# Substitutions in a nanobody against a RimI-like acetylase

The target is a ribosomal protein S18 acetylase RimI-like enzyme from Actinomycetes, or possibly one domain of it.

Target sequence: MDAHPEIRTARPDDFARIAAVIDDWWGRPMQSAVPRLFLDHFHPTSLAADIADTGNRGDGGGGGDGGDGGDGGGGGGGGDGRDGLAGFLIGFPSPAQPDAAYIHFVGISPDHRRTGLGARFYERFFAIAREAGRSRVRAITSPVNTRSAAFHRAMGFTESGPIADYDGPGADRLLFERTL

Starting nanobody sequence: QVQLVESGGGLVQPGGSLRLSCAASGFPVDDEDIDLLGWFRQAPGQGLEAVAAIITASGTTYYADSVKGRFTISRDNSKNTLYLQMNSLRAEDTAVYYCAALIFFGMDSPDGIVFWGQGTLVTVSS

Predicted starting complex, target first:
């Protein structure tokens, strides 16, 4: 059963699940991309998707996860992320830029990359940003990730940059902005 | 095996219209396993620009600012075809237009997948 993963609001304890997989998903050290503080403070506007419940782990329930604030979940391994994540998005209304919301980081499990989950995460976050009264969404990527840049352009973002040394020496970034 | 084949390009006068078609094979155009279907273009001496896209799961559409109100992306699931209706064409719309299917692997991931068509030329000239 290869049901598409259901998207839910992130929870603070998703940090441990992200930390367990992030290096493997990128094939390189990426732990510093999502420090615990992002989950502790921004989970209400961030998203997760659990590996769909197939019944293979003795659970009684699948995806039934709601938002973090109301997520009662039926329990079981896959539905609450105990057995792993299909993906995540860390994002928030910008405290410093009152017209903007920001997407900090997005990851999709290699086993779930062909489920349309990336675009679904972005659509859900656009709705969150609109509900928070924001008129723009901003994000940054490395200039060498041309496939990520093509995705952002296709999602209606305008690209600018690269900006030299944005995150320190040699850490150039492309900037993306979409009007909602 | 995924294939995308564009057609419908040609020479048109400013203010005219064209409809581009992209026949898909190897996947349905409403396949929720793909993040986006879209049209990109490359004008002479320019980089690749995203023109319009549909999110396959929701059908939500996105447009570049330069084409909003003039171009419409759509799909016909029964013909497994993506379309770009281009109205009120301008000289700056002259480009090779590519159909694409995109799978997003996450931010800063090295390994997204983009399937490209071979392109169809649109020339807008008086």
């Amino acid at each position: 059963m290869d049901a598409h993963p259901e998207i839910r609001t992130a929870r603070p304890d998703d940090f441990a699940r992200i930390a367990a997989v992030i290096d493997d998903w990128w094939g390189r050290p990426m732990q510093s991309a999502v420090p615990r503080l992002f989950l502790d403070h921004f989970h209400p506007t961030s998203l997760a998707a659990d590996i769909a419940d197939t019944g293979n782990r003795g659970d009684g329930g699948g995806g039934g996860d709601g938002g973090d604030g109301g997520d009662g979940g039926g329990g079981g391994g896959g539905g609450d992320g105990r057995d792993g994540l299909a993906g995540f998005l860390i994002g928030f209304p910008s405290p410093a830029q009152p017209d903007a919301a920001y997407i900090h980081f997005v990851g999709i499990s290699p086993d779930h990359r062909r489920t349309g989950l990336g675009a679904r995460f972005y659509e859900r976050f656009f709705a969150i940003a609109r509900e928070a009264g924001r008129s723009r969404v901003r994000a940054i990527t490395s200039p060498v990730n041309t496939r990520s840049a093509a995705f952002h352009r296709a999602m209606g973002f305008t690209e600018s940059g690269p900006i030299a040394d944005y995150d320190g020496p040699g850490a150039d970034r492309l900037l993306f902005e979409r009007t909602l | 095996q995924v294939q995308l084949v564009e057609s419908g390009g040609g020479l048109v006068q400013p203010g005219g219209s064209l409809r581009l078609s992209c026949a898909a094979s190897g996947f349905p155009v409403d396949d929720e396993d793909i993040d986006l279907l879209g049209w990109f273009r490359q004008a002479p001496g320019q980089g690749l620009e995203a023109v319009a896209a549909i999110i396959t799961a929701s059908g939500t559409t996105y447009y570049a600012d330069s084409v909003k109100g003039r171009f419409t992306i759509s799909r016909d699931n029964s013909k497994n075809t993506l379309y770009l209706q281009m109205n009120s064409l301008r000289a700056e719309d002259t480009a090779v237009y590519y159909c694409a299917a995109l799978i997003f692997f996450g931010m800063d991931s090295p390994d997204g997948i983009v399937f490209w068509g071979q392109g169809t030329l649109v020339t807008v000239s008086s």

The site includes the target's helices around Glu123 and Phe151, a strand around Val106, a loop carrying Arg113 and Arg114, and Trp26. The binder is a 126-residue nanobody with binding loops CDR1, CDR2 and CDR3, numbered sequentially rather than by an antibody scheme.

All structures and binding outcomes here are predictions, with no experimental measurements behind them. Each mutant is made from, and compared with, the best design so far.

## Gly106 to Met

Does changing the binder's Gly106 to Met, in CDR3, favour binding or disfavour it?

Result: Neither, it seems, as predicted binding is about the same. Glycine only grazes the target, whereas methionine rests against its Trp25 and Trp26. Meanwhile, binder Phe104 loses contact with target Ser148 and His152, so gains and losses may cancel. Glycine stays.

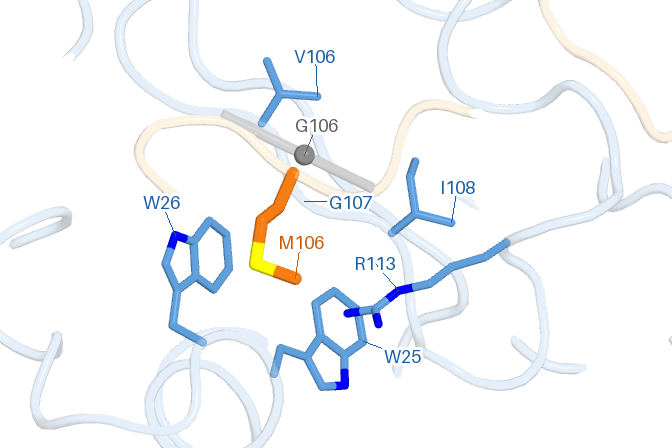
Gly106 to Met, with the old residue in gray, the new in orange and target residues, including Trp25, Trp26 and Val106, in blue. Only one of the repeated predictions is pictured each time, with dashes for its possible hydrogen bonds; the description keeps to bonds found in a majority of the models.

## Phe105 to Val

Put plainly, does Phe105 to Val in the binder's CDR3 help or harm binding?

Result: Neither, really, according to the prediction. Valine keeps phenylalanine's contact with target Arg113 and adds a backbone hydrogen bond to target Ile108, while binder Asp108 loses its bond to target Trp26. The smaller side chain seems adequate in this setting, but it is not carried forward.

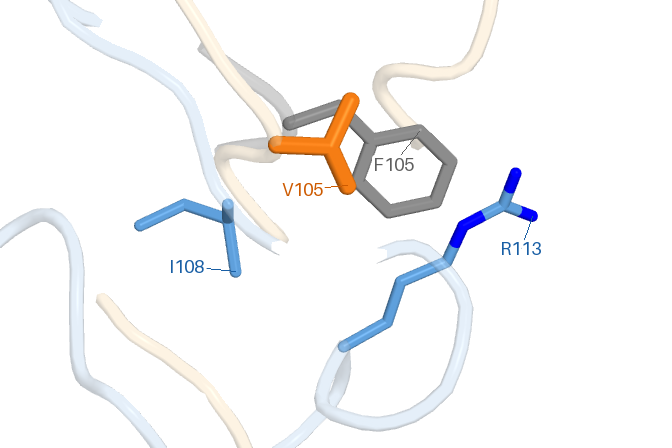
Phe105 to Val, shown with target Ile108 and Arg113.

## Ala53 to Glu

If the binder's Ala53, in CDR2, were changed to Glu, would binding suffer?

Result: Yes, binding is predicted to suffer. Alanine sits against target Ala154, a close fit that probably leaves little room for a longer, charged side chain. The mutant cannot be placed reliably on the target, so this reasoning rests on the alanine's surroundings.

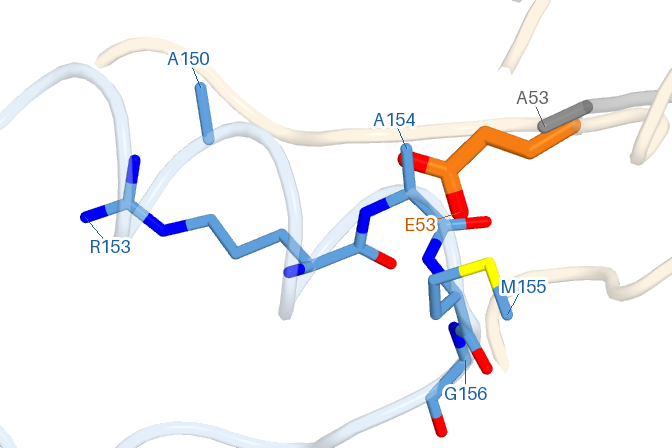
Ala53 to Glu, laid onto the earlier design's pose, with target Arg153, Ala154 and Met155.

## Tyr62 to Leu

Is binding preserved when the binder's Tyr62, in CDR2, changes to Leu?

Result: Preserved and greatly improved, the prediction says. Tyrosine touches target Met155, Gly156 and Arg178 and hydrogen-bonds to that arginine. Leucine keeps only Met155, while the binder's framework Phe40 gains contact with target Ala154. A smaller hydrophobic side chain may let the nanobody settle more closely on this helix. This mutant becomes the best design so far.

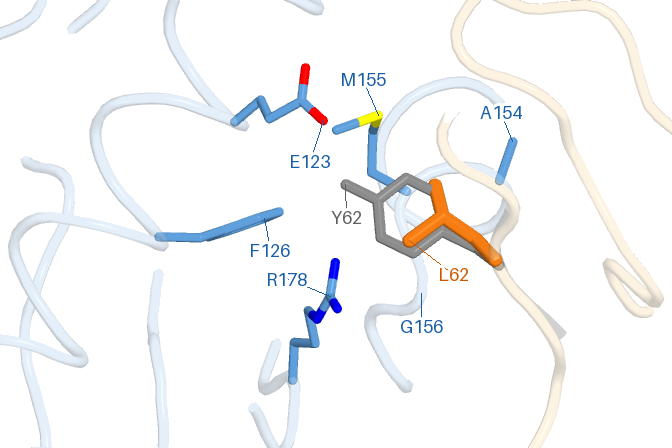
Tyr62 to Leu, with target Ala154, Met155, Gly156 and Arg178.

## Phe105 to Tyr

Does Phe105 to Tyr in the binder's CDR3 favour binding or disfavour it?

Result: It disfavours predicted binding. Either ring lies against target Arg113, and the added hydroxyl finds no hydrogen-bond partner on the target. Binder Phe40 also loses its contact with target Ala154, though the local contacts offer no clear reason for the decline.

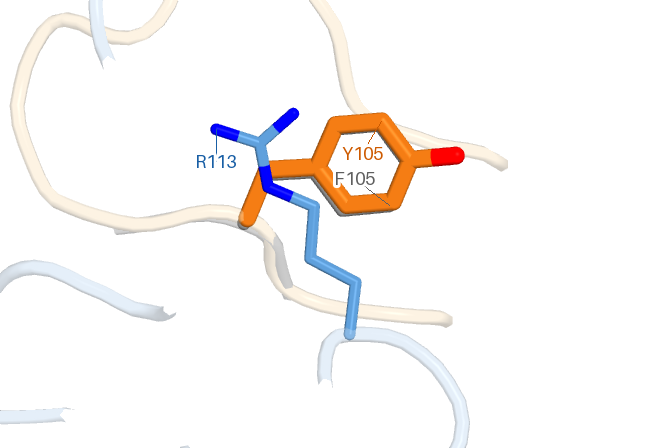
Phe105 to Tyr, beside target Arg113.

## Gly112 to Glu

Does changing the binder's Gly112 to Glu, in CDR3, help or harm binding?

Result: It is predicted to harm it. Glutamate keeps glycine's backbone hydrogen bond to target Arg147, leans on that residue and bonds to the backbone of target Ser148. Elsewhere, binder Asp108 trades its bond to target Trp26 for contacts with target Thr141 and Asn145. The loop shift may be costly; added contacts alone do not make a better design.

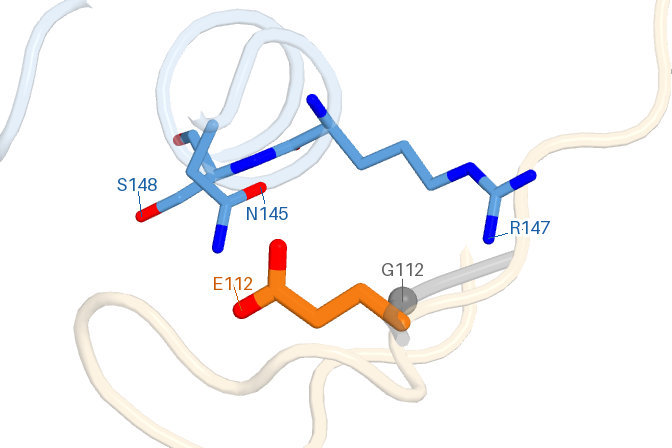
Gly112 to Glu, with target Asn145, Arg147 and Ser148.

## Ile55 to Trp

Would binding suffer if the binder's Ile55, in CDR2, were changed to Trp?

Result: Yes, predicted binding suffers badly. Isoleucine fits against target Glu123 and Met155, spanning neighbouring helices. Tryptophan is probably too bulky for that space, although the mutant yields no dependable bound structure in which to check.

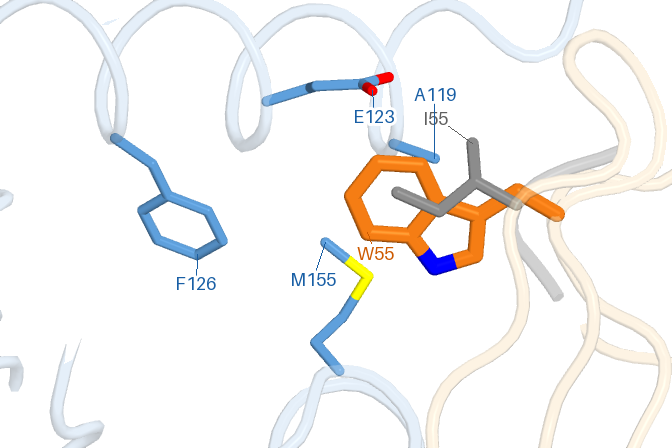
Ile55 to Trp, with target Ala119, Glu123, Phe126 and Met155.

## Gly106 to Leu

Is binding preserved with Gly106 to Leu in the binder's CDR3?

Result: No, computed binding is reduced. Where glycine makes scant contact, leucine reaches target Trp25, Trp26, Gly107 and Arg113. However, binder Phe104 shifts toward target Ile108 and away from Tyr122 and His152. Methionine spares the Tyr122 contact, so leucine may disturb its neighbour more, though the two are tried on different backgrounds.

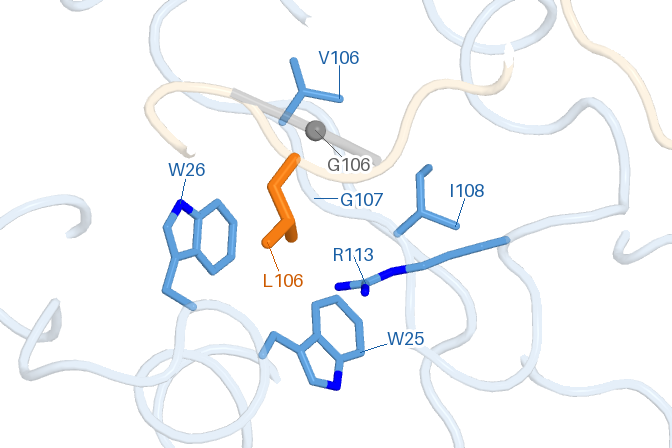
Gly106 to Leu, with target Trp25, Trp26, Gly107 and Arg113.

## Ser109 to Ala

Does Ser109 to Ala in the binder's CDR3 favour binding or disfavour it?

Result: Apparently neither, with predicted binding little changed. Serine only brushes the target, while alanine touches target Trp26 and bonds through its backbone to target Asn145. The serine hydroxyl seems dispensable, but removing it brings no clear advantage, and serine stays.

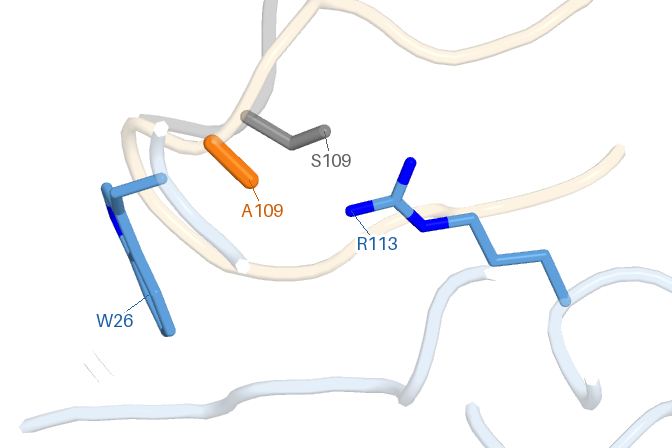
Ser109 to Ala, alongside target Trp26 and Arg113.

## Phe104 to Val

In plain terms, does Phe104 to Val in the binder's CDR3 help or harm binding?

Result: It harms predicted binding severely. Phenylalanine occupies a largely hydrophobic pocket formed by target Val106, Gly118, Tyr122, Phe151 and His152. Short, branched valine probably cannot fill it or reach its aromatic walls. No trustworthy placement emerges for the mutant.

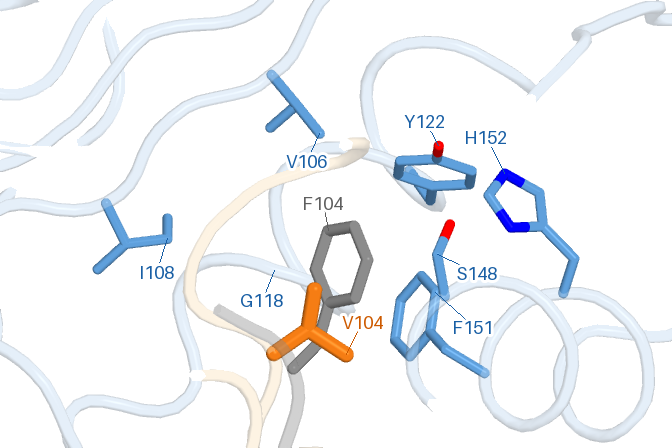
Phe104 to Val, with target Val106, Tyr122, Phe151 and His152.

## Ile34 to Tyr

If the binder's Ile34, in CDR1, were changed to Tyr, would binding suffer?

Result: No, binding is actually predicted to improve. Isoleucine just skims target Gly116, and tyrosine makes similarly faint contact with target Arg114 and Gly116. These contacts do not explain the gain; an effect on the shape of CDR1 is one possibility. Tyr34 joins Leu62 in the best design so far.

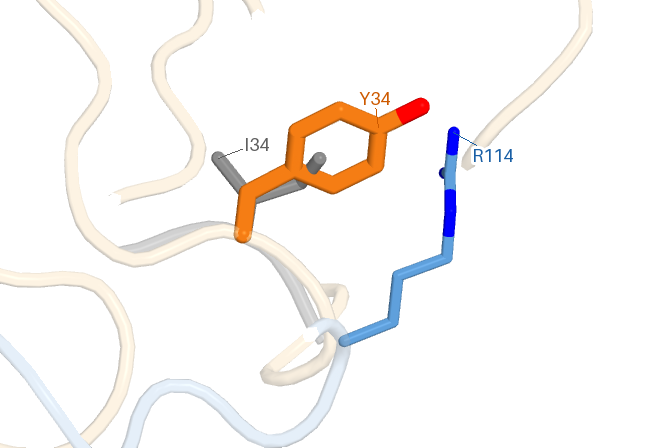
Ile34 to Tyr, near target Arg114.

## Gly112 to Ser

Is binding preserved when the binder's CDR3 carries Gly112 to Ser?

Result: No, predicted binding is sharply reduced. In the current design glycine scarcely meets target Arg147, and serine forms a backbone hydrogen bond to it. However, binder Met107 loses target Ile103, and binder Asp111 loses target Asn145 and Thr146. A rearranged loop may be responsible, though the size of the drop is hard to explain.

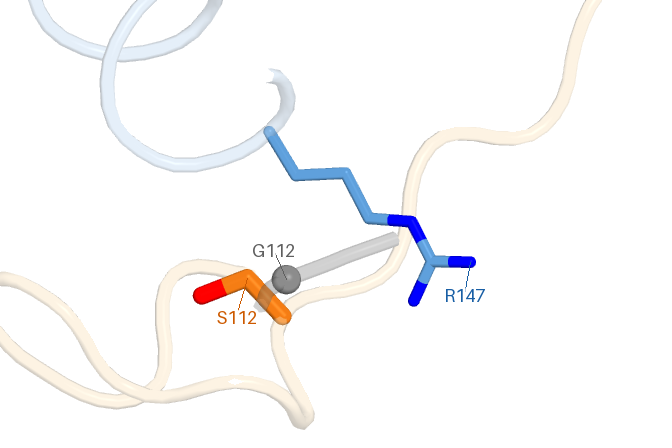
Gly112 to Ser, beside target Arg147.

## Phe105 to Val, with Tyr34 and Leu62 present

Does the binder's Phe105 to Val substitution favour or disfavour binding on this background?

Result: Here it disfavours predicted binding. Valine again keeps target Arg113 and bonds to the backbone of target Ile108. This time, binder Asp111 gives up target Asn145, Thr146 and Arg147 for a salt bridge with Arg113. That exchange may be why a previously neutral substitution now carries a cost.

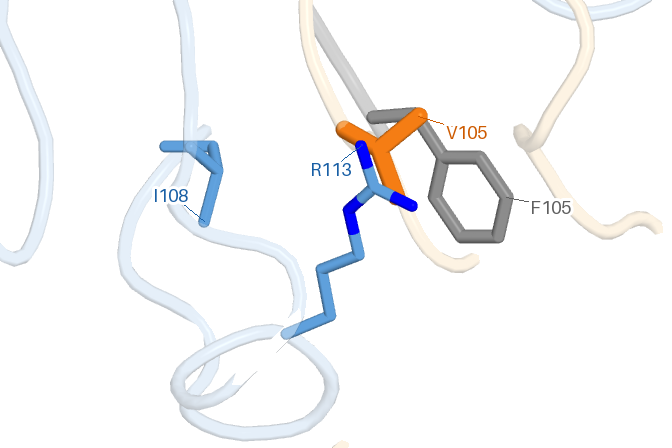
Phe105 to Val, with target Ile108 and Arg113.

## Ile55 to Asn

Does Ile55 to Asn in the binder's CDR2 help or harm binding?

Result: It does great harm to predicted binding. Asparagine gains a hydrogen bond to target Glu123 but lacks isoleucine's contact with target Met155. A polar bond seems a poor replacement for that hydrophobic packing. Together with the tryptophan mutant, this suggests that both size and nonpolar character matter here.

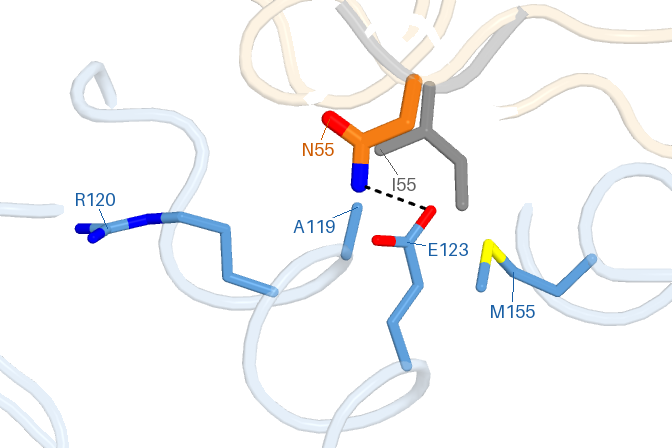
Ile55 to Asn, with target Ala119, Arg120, Glu123 and Met155.

## Gly112 to Asn

Would binding suffer if the binder's Gly112, in CDR3, were changed to Asn?

Result: No, computed binding improves. Glycine's faint contact with target Arg147 becomes a backbone hydrogen bond, but serine and glutamate make that bond too, so it cannot explain the gain. Elsewhere, target Arg113 leaves binder Phe105 and forms a salt bridge with binder Asp33, while that phenylalanine gains target Ser109 and Pro110. This wider rearrangement may contribute. Asn112 is carried into the best design so far.

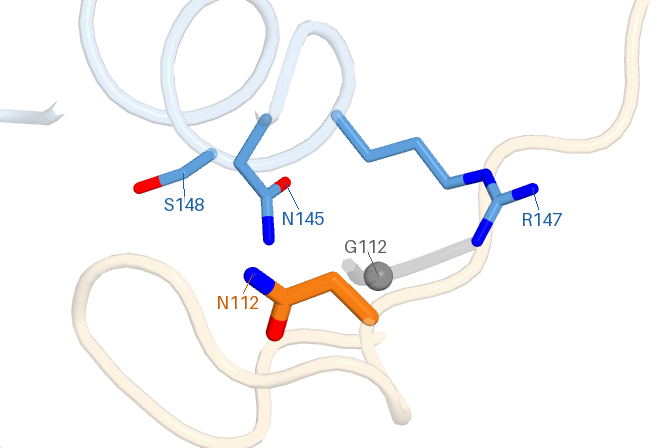
Gly112 to Asn, with target Asn145, Arg147 and Ser148.

## Ser109 to Asp

Is binding preserved with Ser109 to Asp in the binder's CDR3?

Result: No, it is predicted to weaken. Aspartate keeps serine's backbone bond to target Asn145, touches target Trp26 and forms a salt bridge with target Arg113. Binder Asp33 loses its own bridge to that arginine, and binder Phe105 loses target Ser109 and Pro110. The new charge appears to compete for a partner already in use.

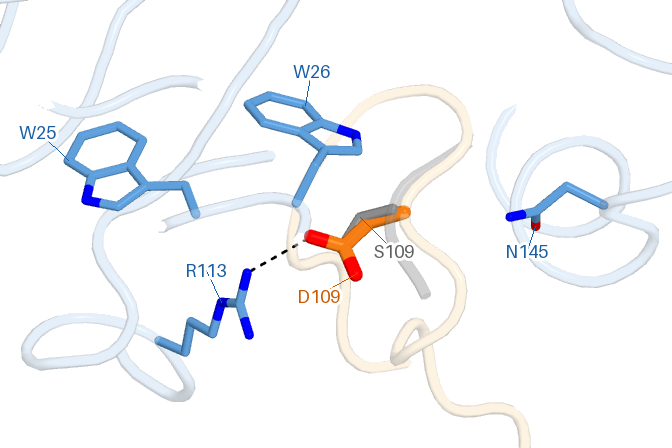
Ser109 to Asp, with target Trp26, Arg113 and Asn145.

## Phe104 to Leu

Does Phe104 to Leu in the binder's CDR3 favour binding or disfavour it?

Result: It strongly disfavours predicted binding. Leucine retains target Val106 and Phe151 and adds Gly118, but no longer reaches Tyr122 or His152. As with valine, hydrophobicity alone seems insufficient, and the pocket probably needs the ring's size and flat shape.

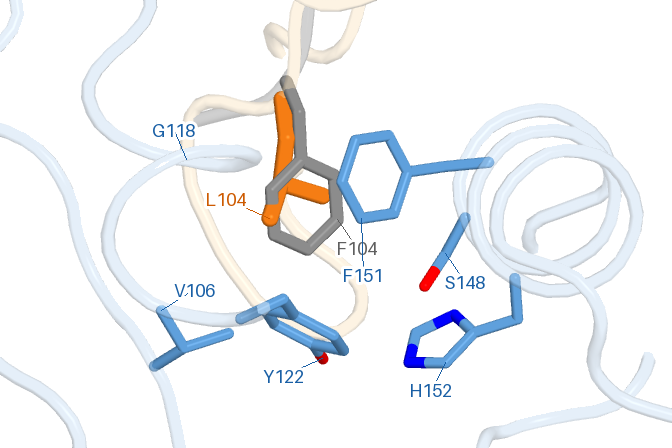
Phe104 to Leu, with target Val106, Tyr122, Phe151 and His152.

## Ile34 to Tyr, Tyr62 to Leu and Gly112 to Asn together

The best design overall carries these three binder substitutions. Its predicted binding is far better than the starting nanobody's, and its interface is modelled with confidence.

Final sequence: QVQLVESGGGLVQPGGSLRLSCAASGFPVDDEDYDLLGWFRQAPGQGLEAVAAIITASGTTLYADSVKGRFTISRDNSKNTLYLQMNSLRAEDTAVYYCAALIFFGMDSPDNIVFWGQGTLVTVSS

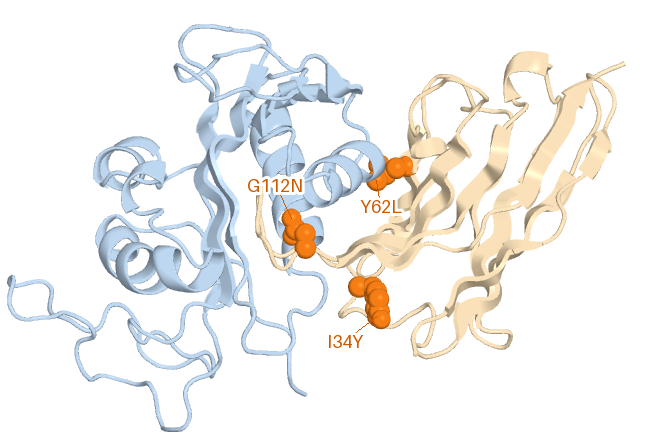
The whole final complex, with the target in pale blue, the binder in pale orange and the side chains that differ from the start as orange spheres.

## What this target wants from a binder

The predictions favour phenylalanine at binder position 104, seated among target Val106, Tyr122, Phe151 and His152. Along the target helix bearing Ala154 and Met155, they favour modestly sized nonpolar side chains: the binder's Ala53, Ile55 and Leu62. They also prefer binder Tyr34 and Asn112, for less evident reasons, and nothing tried improves on binder Phe105, Gly106 or Ser109.

In the final model, binder Met107 pairs its backbone with target Val106, binder Asp33 bridges to target Arg113, and binder Ser58 and Thr60 hydrogen-bond to target Glu123. No mutant tests these positions directly.

In the binder, the predictions argue against shrinking Phe104, putting glutamate at 53, making 55 bulky or polar, or placing leucine at 106 or aspartate at 109. At 112, asparagine's benefit does not extend to serine or glutamate. Across CDR3, they favour weighing each new contact against the existing ones it displaces.